# Nanobody substitutions against HECTD4

Target, human probable E3 ubiquitin-protein ligase HECTD4: SGGDPTYAFNIRFTGEEVHGTSGSFRHFLWQVCKELQSSSLSLLLLCPSSAVNKNKGKYILTPSPITYGEEQLLHFLGQLLGIAIRADVPLPLDLLPSFWKTLVGEPLDPEQDLQEADILTYNYVKKFESINDETELEALCAEIASQHLATESPDSPNKPCCRFTYLTMTGEEVELCSRGRHILVAWENKDIYAAAIRSLRLRELQNVECVTAVRAGLGSIIPLQLLTMLSPLEMELRTCGLPYINLEFLKAHTMYQVGLMETDQHIEFFWGALEMFTQEELCKFIKFACNQERIPFTCPCKDGGPDTAHVPPYPMKIAPPDGTAGSPDSRYIRVETCMFMIKLPQYSSLEIMLEKLRCAIHYREDPLSG

Starting nanobody, numbered sequentially along the chain: ELQLVESGGGLVQAGGSLTVSCAASGFTFKSNNMGWSRQAPGKERELVAAVSTRGRTWYADTVKGRFTISRDNAKNTLYLQMNSLKPEDTAMYYCAKGTYDIFTGPWYWGQGTQVTVSG

The two are predicted to dock like this:
């Protein structure tokens, strides 16, 4: 026989016990994540590639020296990731894969991670690496110097050509090596120049100071040694869930109260209407229904016992509306967000169902109404 | 009907090597994190190695560099290769079954196989 369930890892979460998955708690986490990804805080930076529609809406930790207050906020971010794990509440954070790599300790790929984070710098570096002709280098450096002079007043009248300097992701000019402001890019050092820019960006993405603060906060909630067991993607999924709503998955795990069946006509209208929703609308629907924008990622086995069918921690439930007054078509959809329960009137057509669902998600976007 | 059957234990001299194995049945092996724990007389059970469903590994500091955990999902078998054995490695070694989620859920273990390191 197997053994009794025991604490084989003897895993104990540090810090205080995480309580509840109430609607107000999930709403609070949603608000915090929204604020962390706002321009009013300097903690997160939209990755530079987003300016050219690559990885649009993805953030990194701002790569600059941090204050004590910012260090505390990064520590808090780490705690939020740990709380997401313990409470099974996905955080609506849109962080670049390089963040997750650094969090779990996986090395950055100098090609892929640079390209994903900052495609413009990647392309710039590739131009220098691909030059095999000194005339091409002279032409490239002249073009770059001309753009520097033409776009802004130079900081120095001695900058008509490429020197060993570059802009940080926050827009600050730094030397790529000792006395870099005095070293011209030339044929004999072009590969060193390109490598120095790569190194700068990779150091910014590695962001050791900020990642250390985040890991410290995470470590106060979960044992950090467990991170070696997770890929970056697995860590993202465990804390933030899937960034899109998989309608087939949602449908397969939806429960119906006594007296309702998936094949009931108004239930078919409900799913038909959701099939017409964009991903943005589906996210608003999930927010309306349970005060979070994402569904938790499911596991094949939920409790360590013999394999059983896996079920999300709180599946969506469809129930009849409270009361029977009036025509179903005149009623509004109600939800009990703490239970992920949709009280769905028996609307008479798909068109009415679609109208009522769209009304519910657009008029109930206020995070505090939960 | 979950069963974890360890084998391969025995007596070995210090500095030697030994491989223990675990035959698993009664669950979907490939969908569960697996590990090896050990318990020396008078001491608490400690996890010494783990392997995720996707082959990522973890080792306790006391065995890192000397022990290698592996899994064969086709044969539903878990292995622990122990090299450079020390007398303090003497313990009952247990195959441990976790869940898909390393952070939650109870772990189950078998009856164990004794490893004794002399010298």
């Amino acid at each position: 026989s197997g053994g009794d369930p025991t604490y084989a890892f003897n895993i104990r979460f540090t810090g205080e016990e995480v309580h509840g998955t109430s609607g107000s708690f999930r709403h609070f986490l949603w608000q915090v994540c929204k604020e962390l990804q706002s321009s009013s805080l300097s903690l997160l930076l939209l990755c530079p590639s987003s300016a050219v529609n690559k990885n649009k809406g993805k953030y990194i930790l701002t790569p600059s020296p941090i204050t004590y207050g910012e260090e505390q906020l990064l520590h808090f971010l780490g705690q939020l990731l740990g709380i997401a794990i313990r409470a099974d509440v996905p955080l609506p954070l849109d962080l670049l894969p390089s963040f997750w790599k650094t969090l779990v300790g996986e090395p950055l790929d100098p090609e892929q991670d640079l390209q994903e984070a900052d495609i413009l710098t990647y392309n710039y570096v590739k131009k220098f690496e691909s030059i095999n002709d000194e005339t091409e280098l002279e032409a490239l450096c002249a073009e770059i110097a001309s753009q520097h002079l033409a776009t802004e007043s130079p900081d120095s009248p001695n900058k008509p050509c490429c020197r060993f300097t570059y802009l940080t992701m926050t827009g600050e000019e730094v030397e790529l090596c000792s006395r870099g402001r005095h070293i011209l890019v030339a044929w004999e050092n072009k590969d060193i120049y390109a490598a120095a820019i790569r190194s700068l960006r990779l150091r910014e993405l590695q962001n050791v100071e900020c990642v250390t603060a985040v890991r410290a906060g995470l470590g106060s909630i979960i044992p950090l040694q467990l991170l070696t067991m997770l890929s970056p993607l697995e860590m993202e999924l465990r804390t933030c869930g899937l960034p899109y709503i998989n309608l087939e998955f949602l449908k397969a795990h939806t429960m119906y109260q006594v007296g309702l069946m998936e094949t009931d006509q108004h239930i078919e209208f409900f799913w038909g209407a959701l099939e017409m929703f964009t991903q943005e609308e589906l996210c608003k629907f999930i927010k309306f229904a349970c005060n979070q924008e994402r569904i938790p990622f499911t596991c094949p086995c939920k409790d360590g016992g013999p394999d059983t069918a896996h079920v999300p921690p709180y599946p969506m439930k469809i129930a009849p509306p409270d009361g029977t007054a009036g025509s179903p078509d005149s009623r509004y959809i109600r939800v009990e967000t703490c239970m992920f329960m949709i009280k769905l009137p028996q609307y008479s057509s798909l068109e009415i169902m679609l109208e009522k669902l769209r009304c519910a998600i657009h008029y109930r976007e206020d995070p505090l109404s939960g | 009907e979950l069963q974890l059957v360890e084998s391969g234990g025995g007596l070995v001299q210090a500095g030697g090597s030994l491989t223990v194995s675990c035959a698993a049945s009664g669950f979907t092996f490939k969908s569960n994190n697996m590990g090896w724990s050990r318990q020396a007389p008078g001491k608490e059970r400690e996890l010494v190695a783990a392997v995720s469903t996707r082959g990522r590994t973890w080792y306790a500091d006391t065995v890192k560099g000397r022990f290698t955990i592996s899994r064969d999902n086709a044969k539903n078998t878990l292995y622990l290769q122990m090299n450079s054995l020390k007398p303090e490695d003497t313990a009952m070694y247990y195959c441990a079954k976790g869940t898909y989620d390393i952070f939650t859920g109870p772990w189950y273990w078998g009856q164990g196989t004794q490893v004794t390191v002399s010298g």

Every structure and effect on binding described here comes from computation, not experiment.

## CDR3 and its supporting loops

Imagine the starting binder with G98S and W107N. In its CDR3, Gly98 grazes target Gly304, while Trp107 lies against target Ala8 and Phe9 and shares a backbone hydrogen bond with Thr6. How would affinity compare?

It is predicted to be far lower, so the start remains the incumbent, the best design so far. No reliable binding arrangement emerges. Lost glycine flexibility or lost aromatic packing could be responsible, but this round cannot separate them.

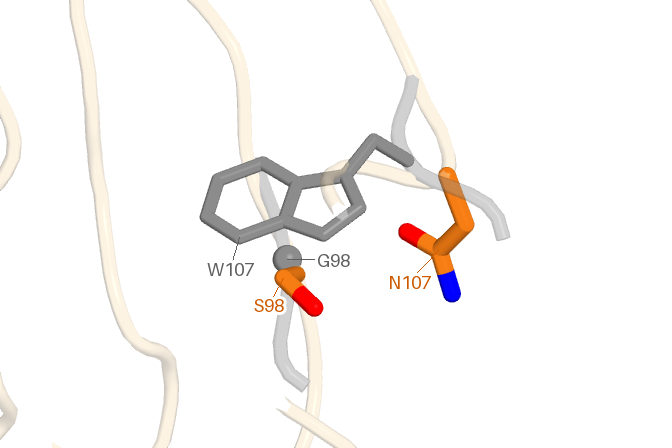
W107N and G98S, with the old binder overlaid on the new pose, old side chains gray and new ones orange; target residues, otherwise blue, are too distant to be drawn. The close-ups each come from a single predicted structure, whose polar contacts are dashed; only those that persist from model to model count as bonds in the text.

Binder Phe27, in CDR1, has no consistent partner, whereas Asp101, in CDR3, forms a salt bridge with target Arg238. Do F27R and D101Y together help or hurt?

They hurt predicted binding badly, and the incumbent stays. The variant has no dependable pose. Tyrosine cannot supply the negative charge that suits Arg238, a plausible cause, although F27R might also unsettle CDR1.

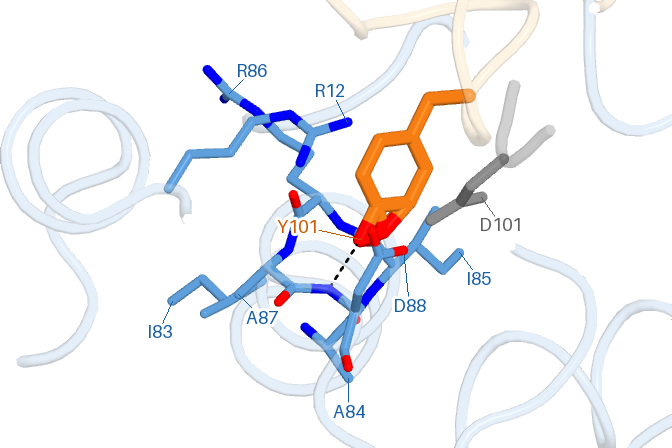
D101Y, with the old binder overlaid on the new pose, near target Arg12 and Ile83 through Asp88.

R54N removes the binder's CDR2 salt bridge to target Glu234, and W107S removes the ring beside target Ala8 and Phe9. Can you order this pair without worrying about losing binding?

No, binding is expected to drop sharply, and neither substitution is kept. The binder's placement becomes uncertain. Losing the charge pair may matter, but its effect is entangled with that of Ser107.

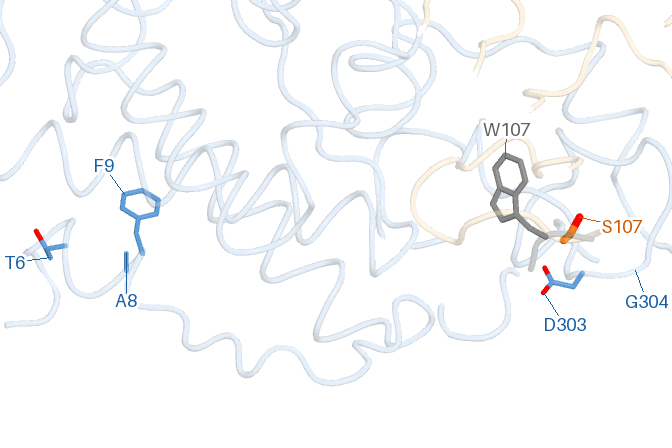
W107S beside target Thr6, Ala8, Phe9, Asp303 and Gly304.

Binder Val51, in CDR2, just brushes target Met229, and Trp107 meets target Thr6, Ala8 and Phe9. Do V51I and W107D make the binder stickier?

Yes, it is predicted to be slightly stickier, and this variant becomes the incumbent. The pose shifts: Ile51 still only brushes Met229, and Asp107 has no lasting target contact. The tryptophan's contacts thus appear dispensable in this combination. The new contacts do not explain the gain, and neither substitution can claim it alone.

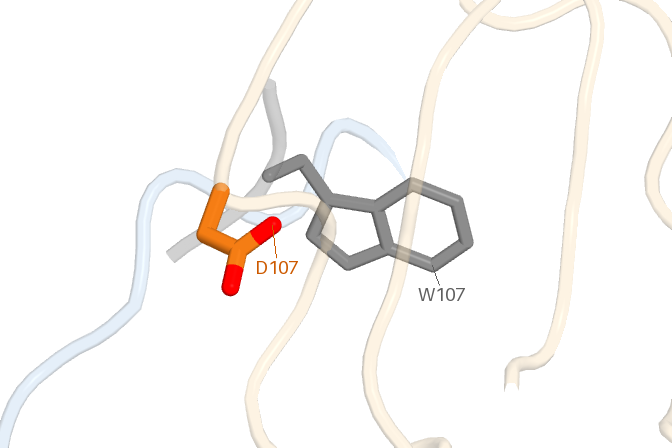
W107D, with the old binder overlaid on the new pose and no target residue near enough to draw.

## CDR2 and CDR3 side by side

In the binder's CDR2, Ala50 rests against target Met229, which Ile51 touches lightly. In what direction, if any, would A50I with I51V move binding?

Steeply downward, in the prediction, so the incumbent holds. No convincing pose is found. Branched isoleucine may crowd a space that fits alanine's methyl group, though the return to Val51 could contribute.

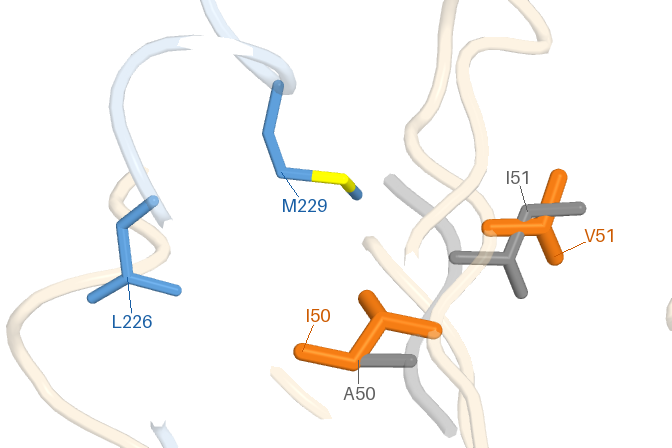
A50I and I51V beside target Leu226 and Met229.

Binder Phe103, in CDR3, nestles among target Ile85, Ile222, Leu226, Leu230 and Arg238. Is F103L, together with I51V at the edge of target Met229, harmful or helpful to the complex?

The pair is very harmful to modelled binding and is dropped. The new contacts cannot be assigned with confidence. Leucine remains hydrophobic but may fill this largely nonpolar pocket less well than a broad ring. Again, I51V clouds the inference.

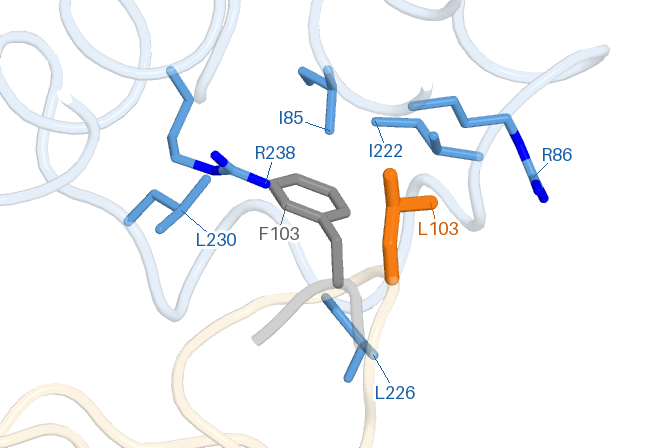
F103L among target Ile85, Arg86, Ile222, Leu226, Leu230 and Arg238.

Suppose a variant differs from the incumbent only by I51V and Y100F. Binder Ile51 skims target Met229, while Tyr100, in CDR3, hydrogen-bonds to the backbone of target Thr298 and leans on Thr298, Lys302 and His310. How would its affinity compare?

Computed affinity is much lower, and the incumbent remains. The pose is unresolved. Phenylalanine lacks tyrosine's hydroxyl, so a lost hydrogen bond is a reasonable guess. However, this round and the previous two all pair Val51 with Asp107, a combination that could itself underlie all three losses.

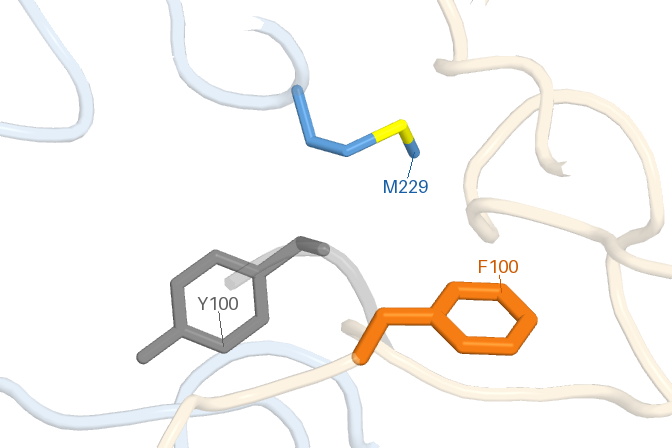
Y100F, with the old binder overlaid on the new pose, near target Met229.

Binder Arg56, in CDR2, makes a salt bridge with target Glu106 and runs along Met229, Leu230 and Ser231. Does R56Y help or hurt?

It hurts predicted binding severely and is not carried forward. This substitution alone leaves no trustworthy pose. Arginine probably does two jobs, packing with its long stem and pairing its charged tip with glutamate, and tyrosine cannot do the second.

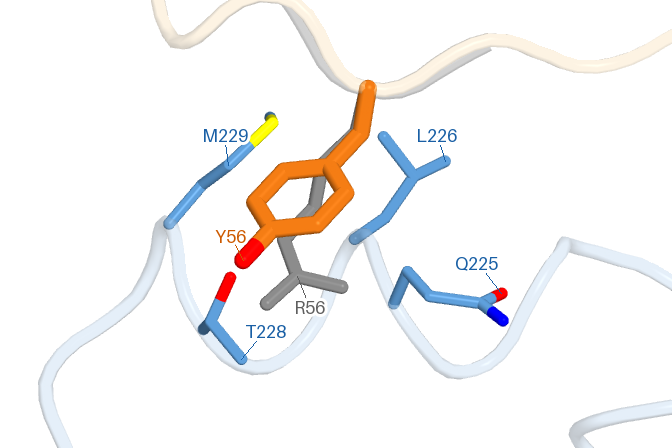
R56Y, with the old binder overlaid on the new pose, near target Gln225, Leu226, Thr228 and Met229.

Binder Pro106, in CDR3, makes no sustained contact with the target. Could you order P106A without risking binding?

No, a large drop is predicted, and proline stays. The variant cannot be placed reliably, and direct contacts offer no explanation. Proline restricts the backbone, so it may hold CDR3 in a shape that presents residues 100 to 103 to the target.

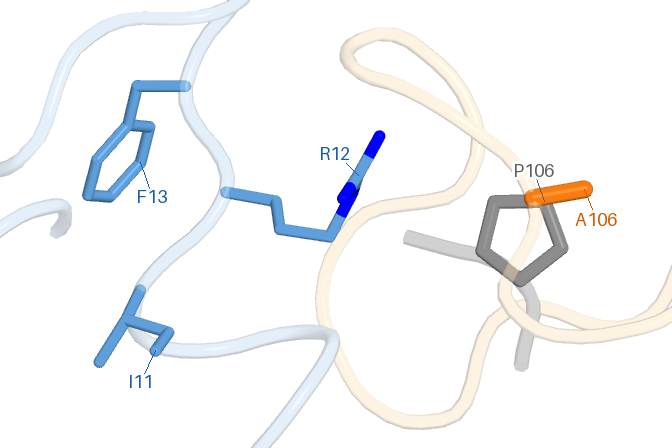
P106A with target Ile11, Arg12 and Phe13.

## Around target Met229

Binder Trp58, in CDR2, lies against target Gln225 and Met229. Does W58F make the binder stickier?

Yes, it is predicted to be stickier, and Phe58 joins Ile51 and Asp107 in the new incumbent. The pose shifts, but the ring keeps the same partners. A smaller aromatic may let the binder settle more comfortably against this helix, although the contacts alone do not show why.

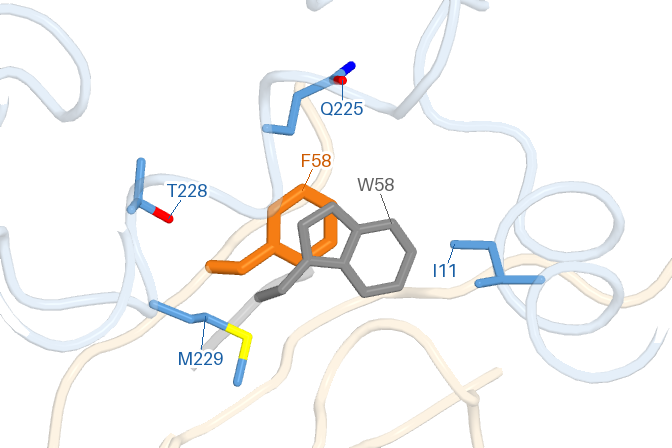
W58F beside target Ile11, Gln225, Thr228 and Met229.

Binder Ala50 still sets its methyl group against target Met229. Which way, if any, would A50F move binding?

Predicted binding moves far downward, so alanine is retained. No credible pose remains. This round isolates position 50 and agrees with the earlier Ile50 variant, suggesting that there is little room for a bulky side chain, even a hydrophobic one.

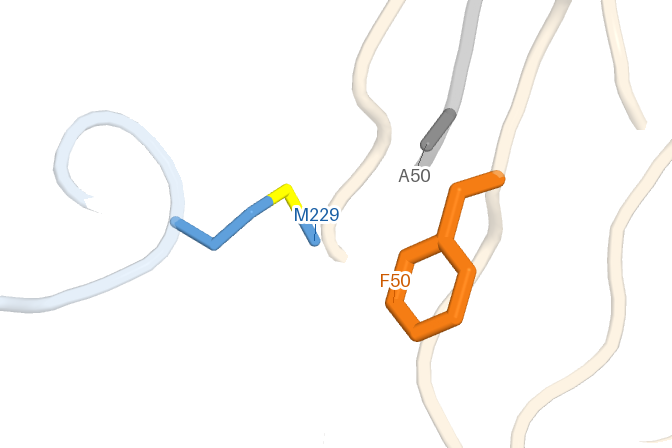
A50F beside target Met229.

Binder Asn33, in CDR1, makes only glancing contact with target Met229. Is N33F harmful or helpful to the complex?

Neither: modelled binding is roughly unchanged, and the incumbent keeps its place. In a shifted pose, Phe33 rests on target Phe9 and Met229. Binder Leu47 also reaches Phe9, the backbone of binder Arg45 hydrogen-bonds to target Thr6, and binder Tyr100 hydrogen-bonds to the backbone of target Cys299. These additions bring no clear net benefit, perhaps because the rearrangement has costs of its own.

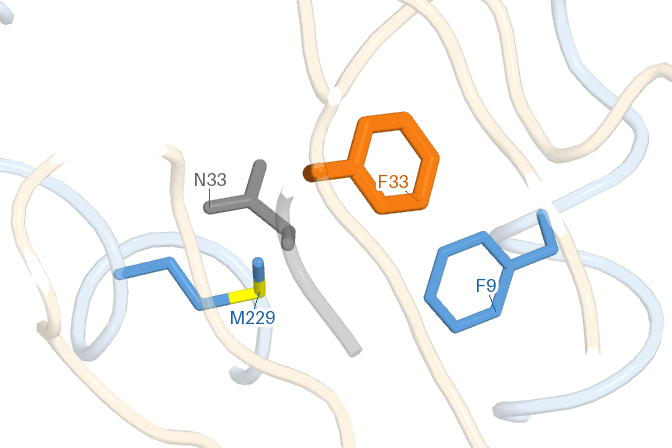
N33F beside target Phe9 and Met229.

Now picture the incumbent with only N33W, replacing the same asparagine at the fringe of target Met229. How would affinity compare?

It is predicted to be higher, and this variant becomes the incumbent. The pose adjusts, and Trp33 presses against Met229. A broad indole ring suits methionine's polarizable sulfur. Since phenylalanine also reaches Met229 without a gain, the benefit probably depends on tryptophan's particular size or shape.

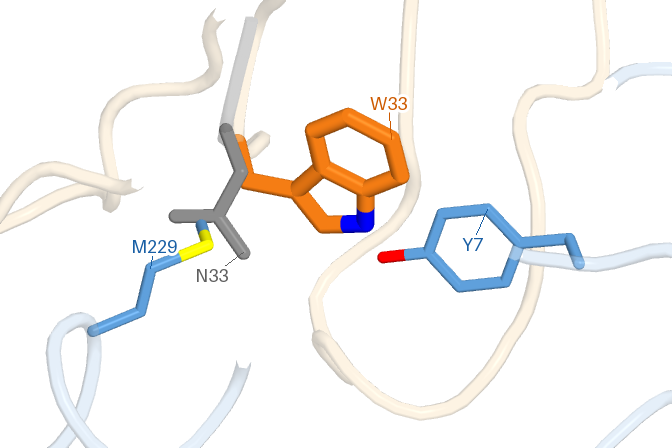
N33W beside target Tyr7 and Met229.

Binder Trp33 now sits on target Met229, and Ile102, in CDR3, fits against target Leu226, Met229 and Leu230. Do W33V and I102F help or hurt?

They greatly hurt predicted binding, and the incumbent stands. Val33 still contacts Met229, but Phe102 only skims target Phe9 and Leu226. As the binder moves, its Leu2 meets target Gly304, its Thr28 hydrogen-bonds to Asp307, and its Arg54 packs against Glu234. Meanwhile, binder Ser52 loses target Met229, and binder Phe103 loses Arg238. Poorer hydrophobic packing is a likely cause, and either substitution could contribute.

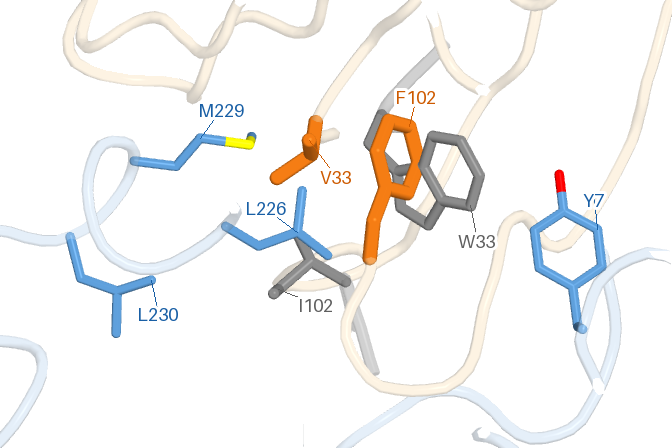
I102F and W33V with target Tyr7, Leu226, Met229 and Leu230.

## The whole interface

The best design of the series carries N33W, V51I, W58F and W107D. Its predicted binding is far better than the start's, with moderate confidence in the modelled interface.

Its sequence: ELQLVESGGGLVQAGGSLTVSCAASGFTFKSNWMGWSRQAPGKERELVAAISTRGRTFYADTVKGRFTISRDNAKNTLYLQMNSLKPEDTAMYYCAKGTYDIFTGPDYWGQGTQVTVSG

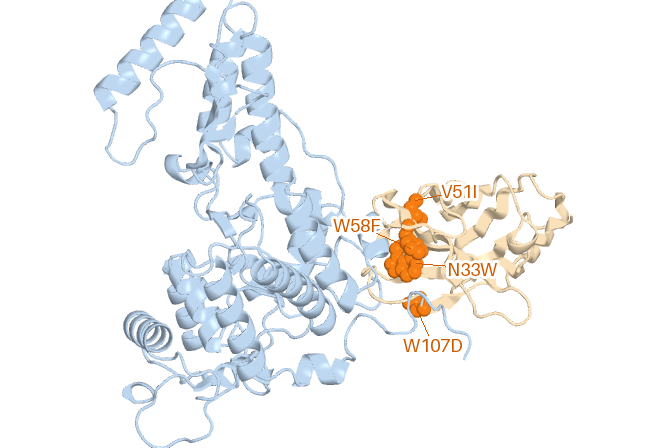
The whole final complex, with the target pale blue, the binder pale orange and the side chains that differ from the start as orange spheres.

The predictions favor a binder that surrounds target Met229 with carefully sized side chains: tryptophan at 33, small alanine at 50 and phenylalanine at 58, each supported by a single-substitution comparison. Binder Ser52 and Ile102 complete that surface, and the backbone of binder Thr57 hydrogen-bonds to target Thr228. Nearby, binder Phe103 occupies the pocket lined by target Ile11, Ile85, Ile222, Leu226, Leu230 and Arg238.

Around this core, the predictions favor complementary charges and hydrogen bonds, most clearly binder Arg56 opposite target Glu106. Binder Arg54 pairs with target Glu234, binder Asp101 pairs with target Arg12 and Arg238, and binder Tyr100 hydrogen-bonds to Arg12 and the backbone of target Cys299. The evidence for positions 54 and 100 to 103 is less direct, because they change only alongside other substitutions.

The predictions also favor keeping binder Ile51 and Asp107 together and retaining Pro106, despite their scant contact with the target. They argue against bulk at position 50, against removing the charged partners, and against choosing a variant simply because it touches more of the target.